User: The target is a ribosomal L7Ae/L30e/S12e/Gadd45 family protein from a Candidatus Woesearchaeota archaeon.

Target sequence: MSETTDIRKTIRDKKVYYGADITLKMIKTGSAHEVFVASNCPERIKRDLRRNCQIANTKLNELEENNEELGNICKKPFSVSVLCY

Starting antibody Fv, numbered sequentially along each chain: VH: QVQLVQSGAEVKKPGASVKVSCKASGYNFTRSAIHWVRQAPGQGLEWIGKIALLFLTIHFNQKFEDRATLTVDRSTSTVYMELSSLRSEDTAVYYCAKARQGIFDYWGQGTTVTVSS VL: DIQMTQSPSSLSASVGDRVTITCRTSGNIDNGLAWYQQKPGKAPKLLIYNTNNLADAVPSRFSGSGSGTDYTLTISSLQPEDFATYYCQHYSGSSLTFGGGTKVEIK

A model of the two together, with the target as the first chain:
């Protein structure tokens, strides 16, 4: 499968949660299957995500897209810094 | 291991276009981004734009939006930067760089573009 | 977008000197700052990322510090190979910006 379709397929097929707070909560409760973070997400939040994903053995994708670009990919009227499913 | 190899030097007249290639090897090309940075003689570094390769996302410095184009050939792991309507002020060394979360950990050797009448 | 002010623009120093270069930003970049070294005729080389993390194979005499809008690169004991131009770069905004550079010259 092409890597270029992964997140767009996820948006179509699965319920996606947007935001750092809900994503961290879902990682800690074992409810997050995969996490995506924008390149310009604050470093403090990236460190929290890396630590919690490592503990929970949750896949973390640190993207090269910024929050505006990721929001556009997700077809949202707002910027997206962090999302999970 | 990680290598970015750029095309050779170019001499152009004002009004022409230039297309510089950046061939990447030694890493997962698709999960990264290629940025373009130029440096005029005796000057600092100026960011031109990027292509983030996972979703083919392109973003330019506003200064270059009307004149710059980025394309990719995935089969050869090569990114192309084209700059049109060249002026003498575009004389510079053009670098491609591999980004990791916006950090440029590997750079191409640079391509000198000279624009003169 | 966030503006970067790098100072000084140039400095002269002797081998063994402690050198400090400053980068100030117009807005908080939350430690998302890198430093690069560039020698004449060569591409820039990554020295430091995320404010204070040394890149691979970078000598320990290089260090970074700062927070908020004020960041520094320090060379604790300048060596002959350290005469170069140094650039800061932020990667927290929607566009990337480099500082204007600091040329470190032999006294």

All structures and binding effects here are predicted, not measured. What does heavy-chain L54F + light-chain D30L do?

Advisor: It is predicted to be neutral, so the starting design stays. Heavy-chain position 54 trades packing on target E3 for T4, F36 and L63. Light-chain L30 still touches target P42 but lacks the aspartate's hydrogen bond to the E43 backbone. Gain and loss may cancel.

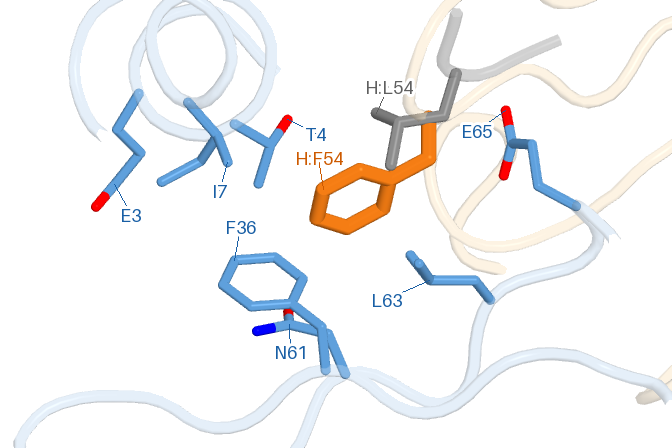
Heavy-chain L54F near target E3, T4, F36 and L63, with the old side chain gray, the new one orange and target residues blue. The close-ups each come from a single predicted structure, whose polar contacts are dashed; the text goes by what most predictions agree on, which may be fewer bonds.

User: And light-chain D30Y + S92K?

Advisor: Predicted affinity is about the same, and neither edit is kept. Light-chain Y30 gives up the contacts with target P42 and E43, while K92 rests against target N40, which the serine only grazed. In this design, the aspartate seems replaceable.

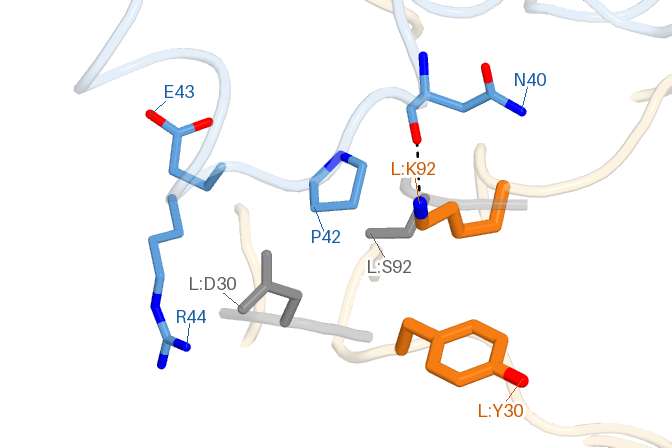
Light-chain D30Y + S92K near target N40, P42 and E43.

User: What about heavy-chain F55Y + light-chain N50R?

Advisor: Predicted affinity rises, making this the best design so far. Heavy-chain Y55 keeps the packing on target I7, E65 and I73, exchanges T4 and L63 for R8, and hydrogen-bonds to the I7 backbone. A hydroxyl plausibly suits a greasy patch with exposed backbone at its edge. Light-chain R50 turns a hydrogen bond with target E43 into a salt bridge, though it approaches the like charge of target R50. Either edit could carry the gain.

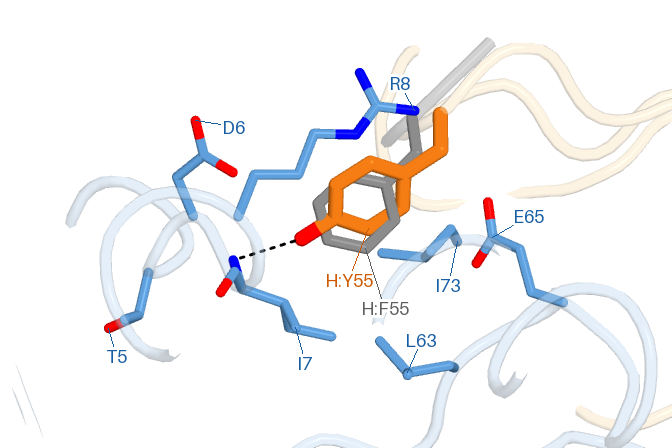
Heavy-chain F55Y near target I7, R8, E65 and I73.

User: How does heavy-chain L54V + Y55F compare?

Advisor: It comes out behind in the prediction. The pose shifts, and heavy-chain V54 lies on target L63 instead of T4. Heavy-chain F55 reaches more hydrophobic target residues, including I11, F36 and L70, but loses the bond to the I7 backbone. Broader packing apparently does not make up for what is lost.

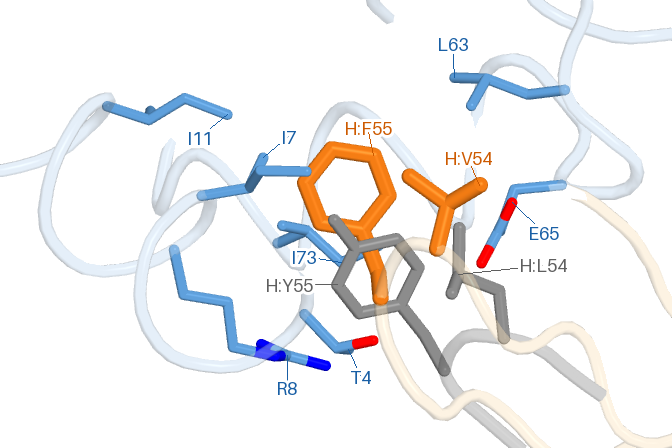
Heavy-chain L54V + Y55F near target T4, I7, I11 and L63.

User: What happens with heavy-chain A33L + I58T?

Advisor: The calculation strongly disfavors it and yields no reliable binding arrangement. Heavy-chain A33 sat against target E64, while I58 only brushed target E69. Leucine may be too large for the alanine's space, but there are no new contacts to confirm this.

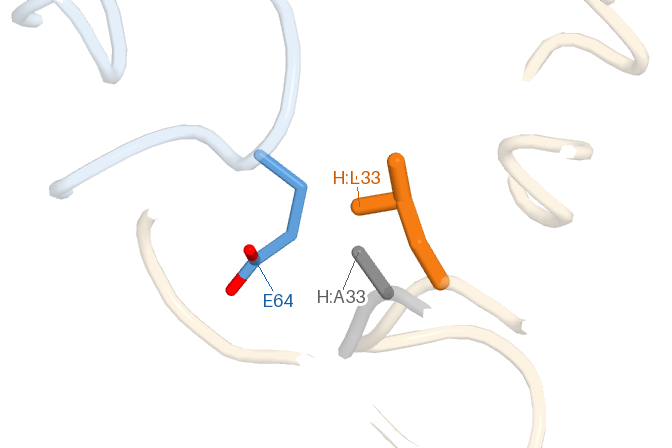
Heavy-chain A33L beside target E64.

User: And heavy-chain N28T + L54F?

Advisor: This pair is predicted to be beneficial and joins the best design so far. Heavy-chain F54 keeps the leucine's contact with target T4 and adds D6, while position 28 has no stable target contact either way. Heavy-chain T57 also gains a hydrogen bond to target E65. The broad ring may cover the target's N-terminal loop better, but L54F was neutral with a different partner edit and background, so credit is uncertain.

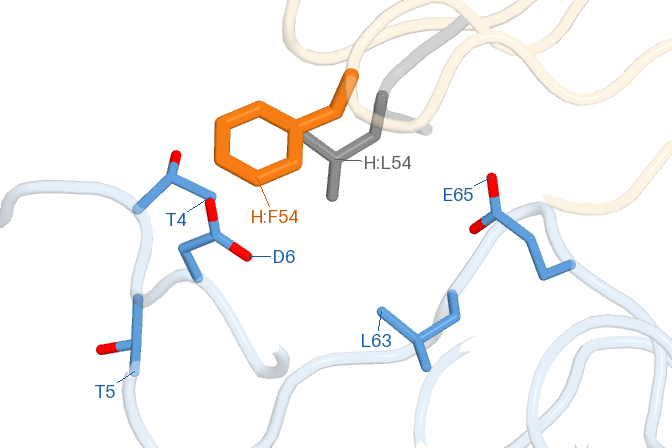
Heavy-chain L54F near target T4 and D6.

User: What does heavy-chain T57H + R100Y do?

Advisor: Predicted affinity falls sharply. Heavy-chain H57 spreads over target E65, E69 and I73 but loses the threonine's hydrogen bond to E65, which may matter more. Heavy-chain position 100 hardly meets the target before or after, though removing a positive charge near target E64 could also cost something.

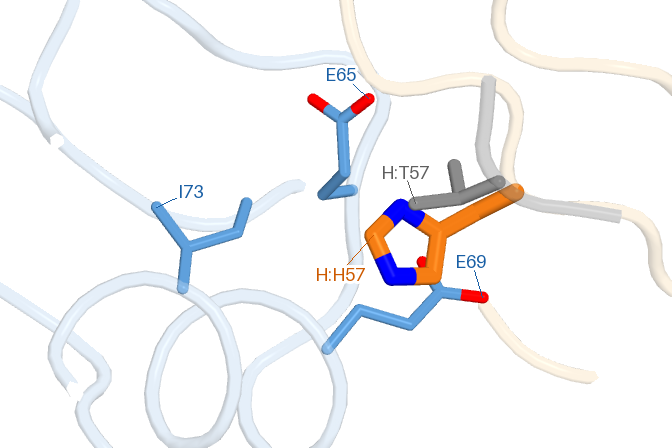
Heavy-chain T57H near target E65, E69 and I73.

User: What about heavy-chain H59Q + light-chain D30R?

Advisor: Predicted affinity is lower. Heavy-chain position 59 remains at the fringe of target N66 and E69. Light-chain D30 by now bonds to the backbone of target E43 and R44 and forms a salt bridge with R47, whereas arginine holds no lasting contact. These basic target residues probably repel it.

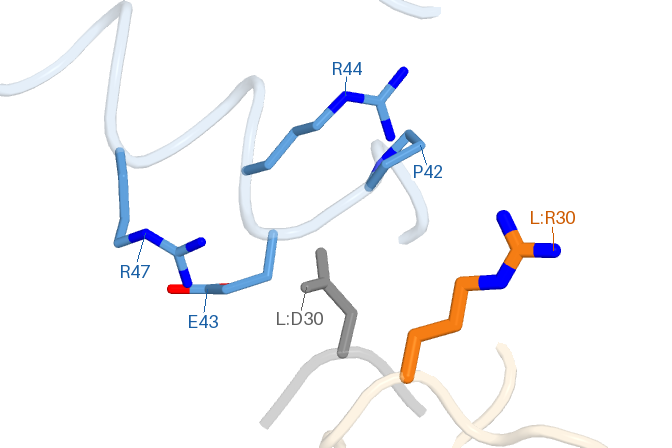
Light-chain D30R near target E43, R44 and R47.

User: And heavy-chain R31L + K50R?

Advisor: The predicted effect is neutral, and the best design so far stands. Heavy-chain L31 replaces hydrogen bonds to target S2 and T4 with packing on T4. Heavy-chain R50 reproduces the lysine's bond to the target E64 backbone and its salt bridge with E69, suggesting that either positive side chain serves.

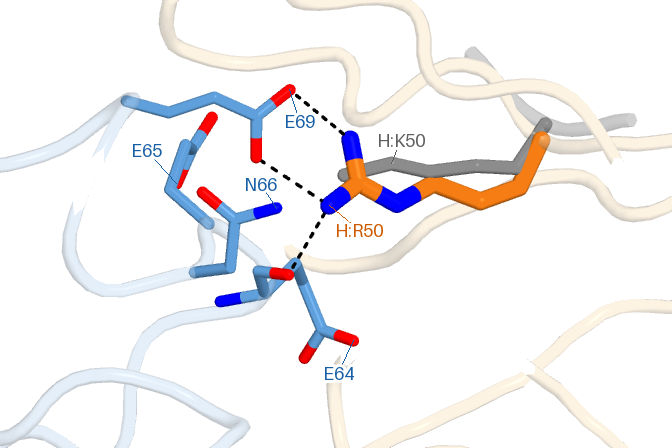
Heavy-chain K50R near target E64 and E69.

User: How does heavy-chain T57K + Q101P fare?

Advisor: It is predicted to be highly deleterious, with no dependable pose. Heavy-chain Q101 hydrogen-bonded to target K46 and the backbone of E62 and L63, and its own backbone bonded to E64. Proline has neither a polar side chain nor a backbone NH, so it probably cannot sustain that network. T57K also removes the hydroxyl that engaged target E65.

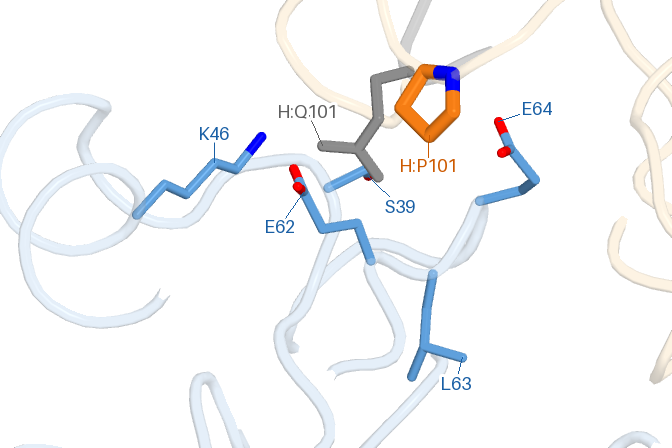
Heavy-chain Q101P laid onto the earlier design's pose, near target K46, E62, L63 and E64.

User: What about heavy-chain L53I + light-chain Y91H?

Advisor: The calculation favors it, and it becomes the best design so far. The edited residues explain little directly: heavy-chain position 53 has no stable target contact, and light-chain position 91 goes from grazing target S39 and E64 to grazing E43. However, light-chain S92 and S94 gain hydrogen bonds to target E43 and N40, respectively, while heavy-chain Q101 loses its bond to the target E62 backbone. The benefit may come from how the light-chain loop settles.

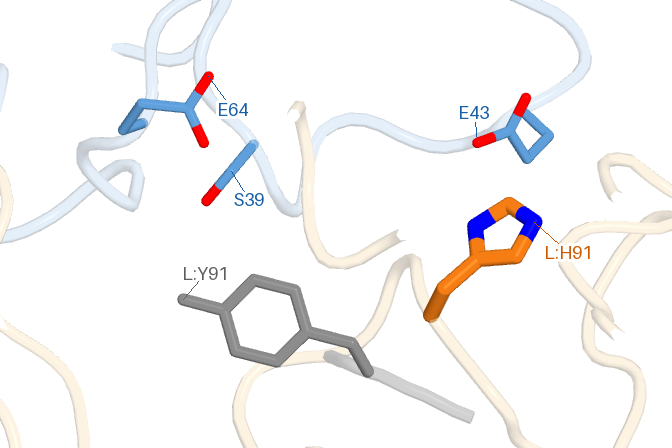
Light-chain Y91H near target S39, E43 and E64.

User: And heavy-chain F54I + T57R?

Advisor: This variant comes out far behind in the prediction. Heavy-chain I54 loses the ring's packing on target T4 and D6. Heavy-chain R57 reaches target I73 and hydrogen-bonds to N72, but drops the bond to E65. Despite its acidic neighbors it forms no salt bridge, perhaps because it is too long.

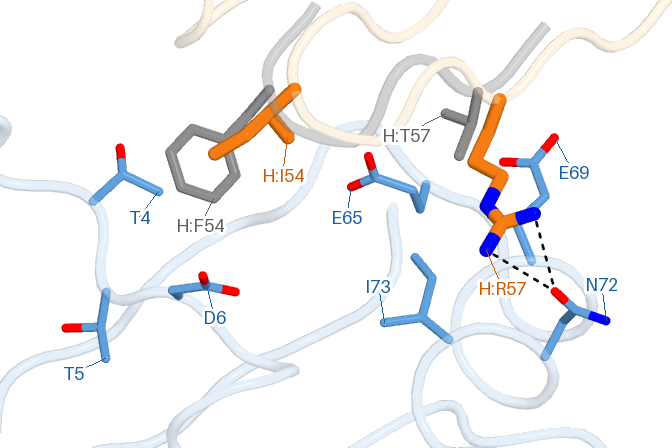
Heavy-chain F54I + T57R near target T4, D6, E65 and N72.

User: What does heavy-chain Y55F + T57S do?

Advisor: Predicted affinity falls. Heavy-chain F55 loses both the hydrogen bond and the packing with target I7. Heavy-chain S57 touches target E69 but no longer engages E65. Serine still has a hydroxyl, so threonine's methyl may help hold that group in place.

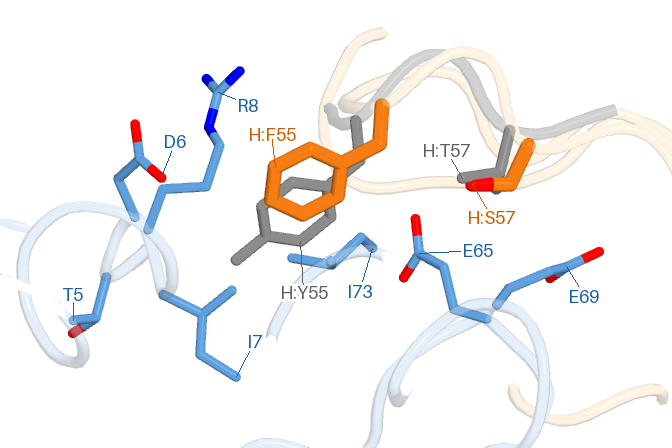
Heavy-chain Y55F + T57S near target I7, E65 and E69.

User: And heavy-chain Y55F + R100S?

Advisor: Predicted affinity is much lower. Heavy-chain F55 preserves the tyrosine's packing but lacks its bond to the target I7 backbone. Heavy-chain position 100 only skims target E64 either way, so contacts hardly explain so large a drop. Both variants replacing R100 fare very poorly, hinting at a role in charge or loop shape, though neither isolates it.

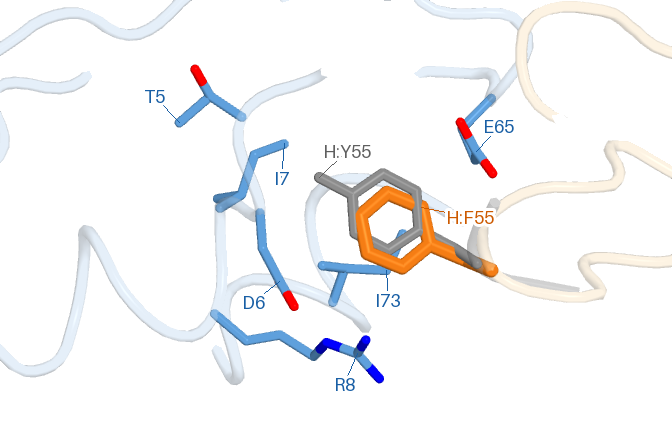
Heavy-chain Y55F near target I7, R8, E65 and I73.

User: What about light-chain H91T + S92Y?

Advisor: The calculation disfavors it. Light-chain position 91 stays marginal, while Y92 loses the serine's hydrogen bond and packing with target E43. Light-chain S94 also loses its bond to target N40. Both bonds that arrived with L53I + Y91H are gone, supporting the idea that they help.

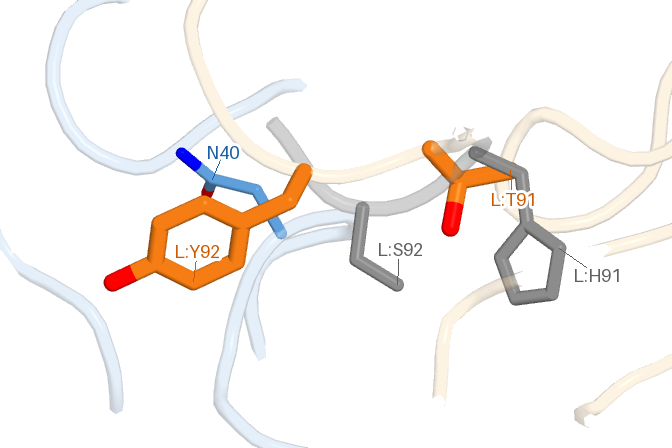
Light-chain H91T + S92Y near target N40, with the old binder laid onto the new pose.

User: How does heavy-chain A33Y + light-chain G93L compare?

Advisor: It is predicted to be severely deleterious, and no trustworthy pose emerges. Tyrosine adds bulk where heavy-chain A33 met target E64, and leucine replaces a flexible light-chain glycine at the edge of target N40. Either could disrupt the fit, but the similar result with A33L suggests that position 33 has little room.

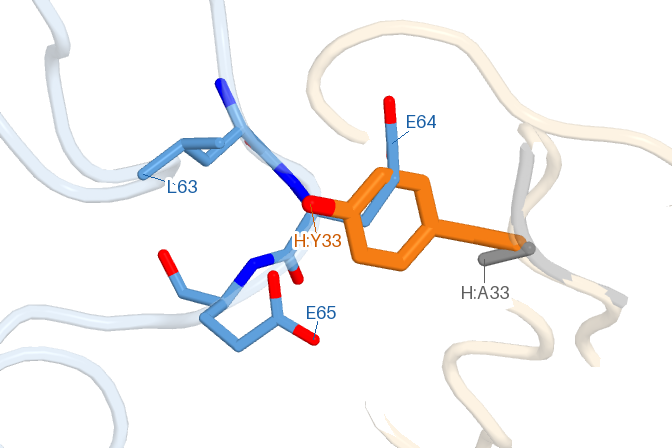
Heavy-chain A33Y laid onto the earlier design's pose, near target L63, E64 and E65.

User: And heavy-chain H59V + light-chain D30G?

Advisor: Predicted affinity falls steeply. Heavy-chain V59 gains packing on target E69, but light-chain G30 loses all the aspartate's contacts, including salt bridges with target R44 and R47. The starting design tolerated replacing D30 when it had no such bridges, so its charge may have become important since. Both later D30 variants also change heavy-chain H59, which leaves this uncertain.

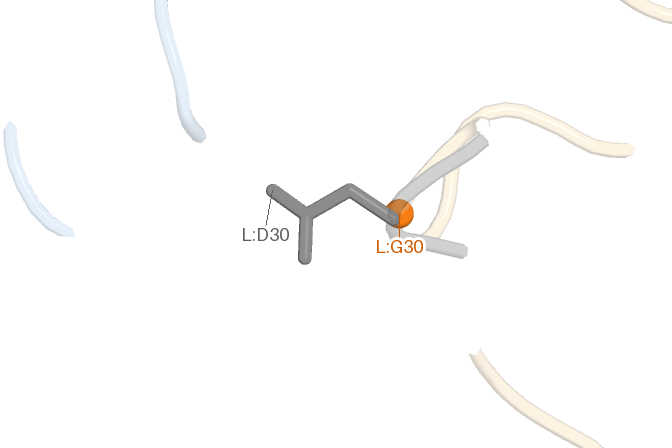
Light-chain D30G, with the old binder laid onto the new pose and no target residue close enough to draw.

User: What happens with heavy-chain Y55G + light-chain H91N?

Advisor: The variant is strongly disfavored by the calculation and has no convincing pose. Glycine removes the heavy-chain ring that covered target I7, R8, E65 and I73, along with its bond to the I7 backbone. Light-chain H91 only brushed target E43, so the missing tyrosine is the likelier cause, though the histidine may matter indirectly.

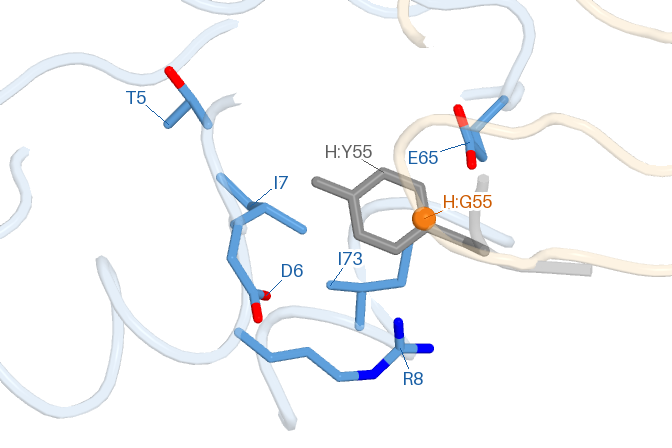
Heavy-chain Y55G near target I7, R8, E65 and I73.

User: Which design is best overall?

Advisor: It carries heavy-chain N28T + L53I + L54F + F55Y and light-chain N50R + Y91H. Its predicted affinity is much higher than the starting design's, and its interface is modelled with confidence.

Final sequence: VH: QVQLVQSGAEVKKPGASVKVSCKASGYTFTRSAIHWVRQAPGQGLEWIGKIAIFYLTIHFNQKFEDRATLTVDRSTSTVYMELSSLRSEDTAVYYCAKARQGIFDYWGQGTTVTVSS VL: DIQMTQSPSSLSASVGDRVTITCRTSGNIDNGLAWYQQKPGKAPKLLIYRTNNLADAVPSRFSGSGSGTDYTLTISSLQPEDFATYYCQHHSGSSLTFGGGTKVEIK

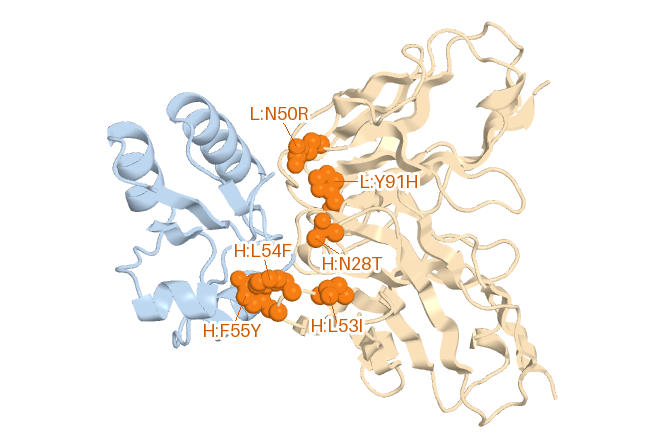
The whole final complex, with the target pale blue, the binder pale orange and side chains that differ from the start as orange spheres.

User: What does this target want from a binder?

Advisor: Every variant pairs edits, so single-position preferences are inferences. On the heavy chain, the predictions favor tyrosine at 55, packing on target I7, R8, E65 and I73 while bonding to the I7 backbone. Beside it, they favor phenylalanine at 54 over target T4 and D6, and threonine at 57 bonding to E65. Around target E64, they favor a small residue at 33, lysine or arginine at 50 to reach E69, and glutamine at 101 to bond with K46 and the nearby backbone. Heavy-chain 31 appears more tolerant.

On the light chain, they favor aspartate at 30 facing target R44 and R47, and serines at 92 and 94 bonding to E43 and N40, perhaps helped by histidine at 91. Arginine at 50 ends up in a salt bridge with target E62, despite lying near target R50.

The predictions argue against bulk at heavy-chain 33, proline at 101, replacing R100, and trading the hydrogen bonds of Y55 or T57 for more packing. They also argue against a positive charge at light-chain 30, where the target is already basic.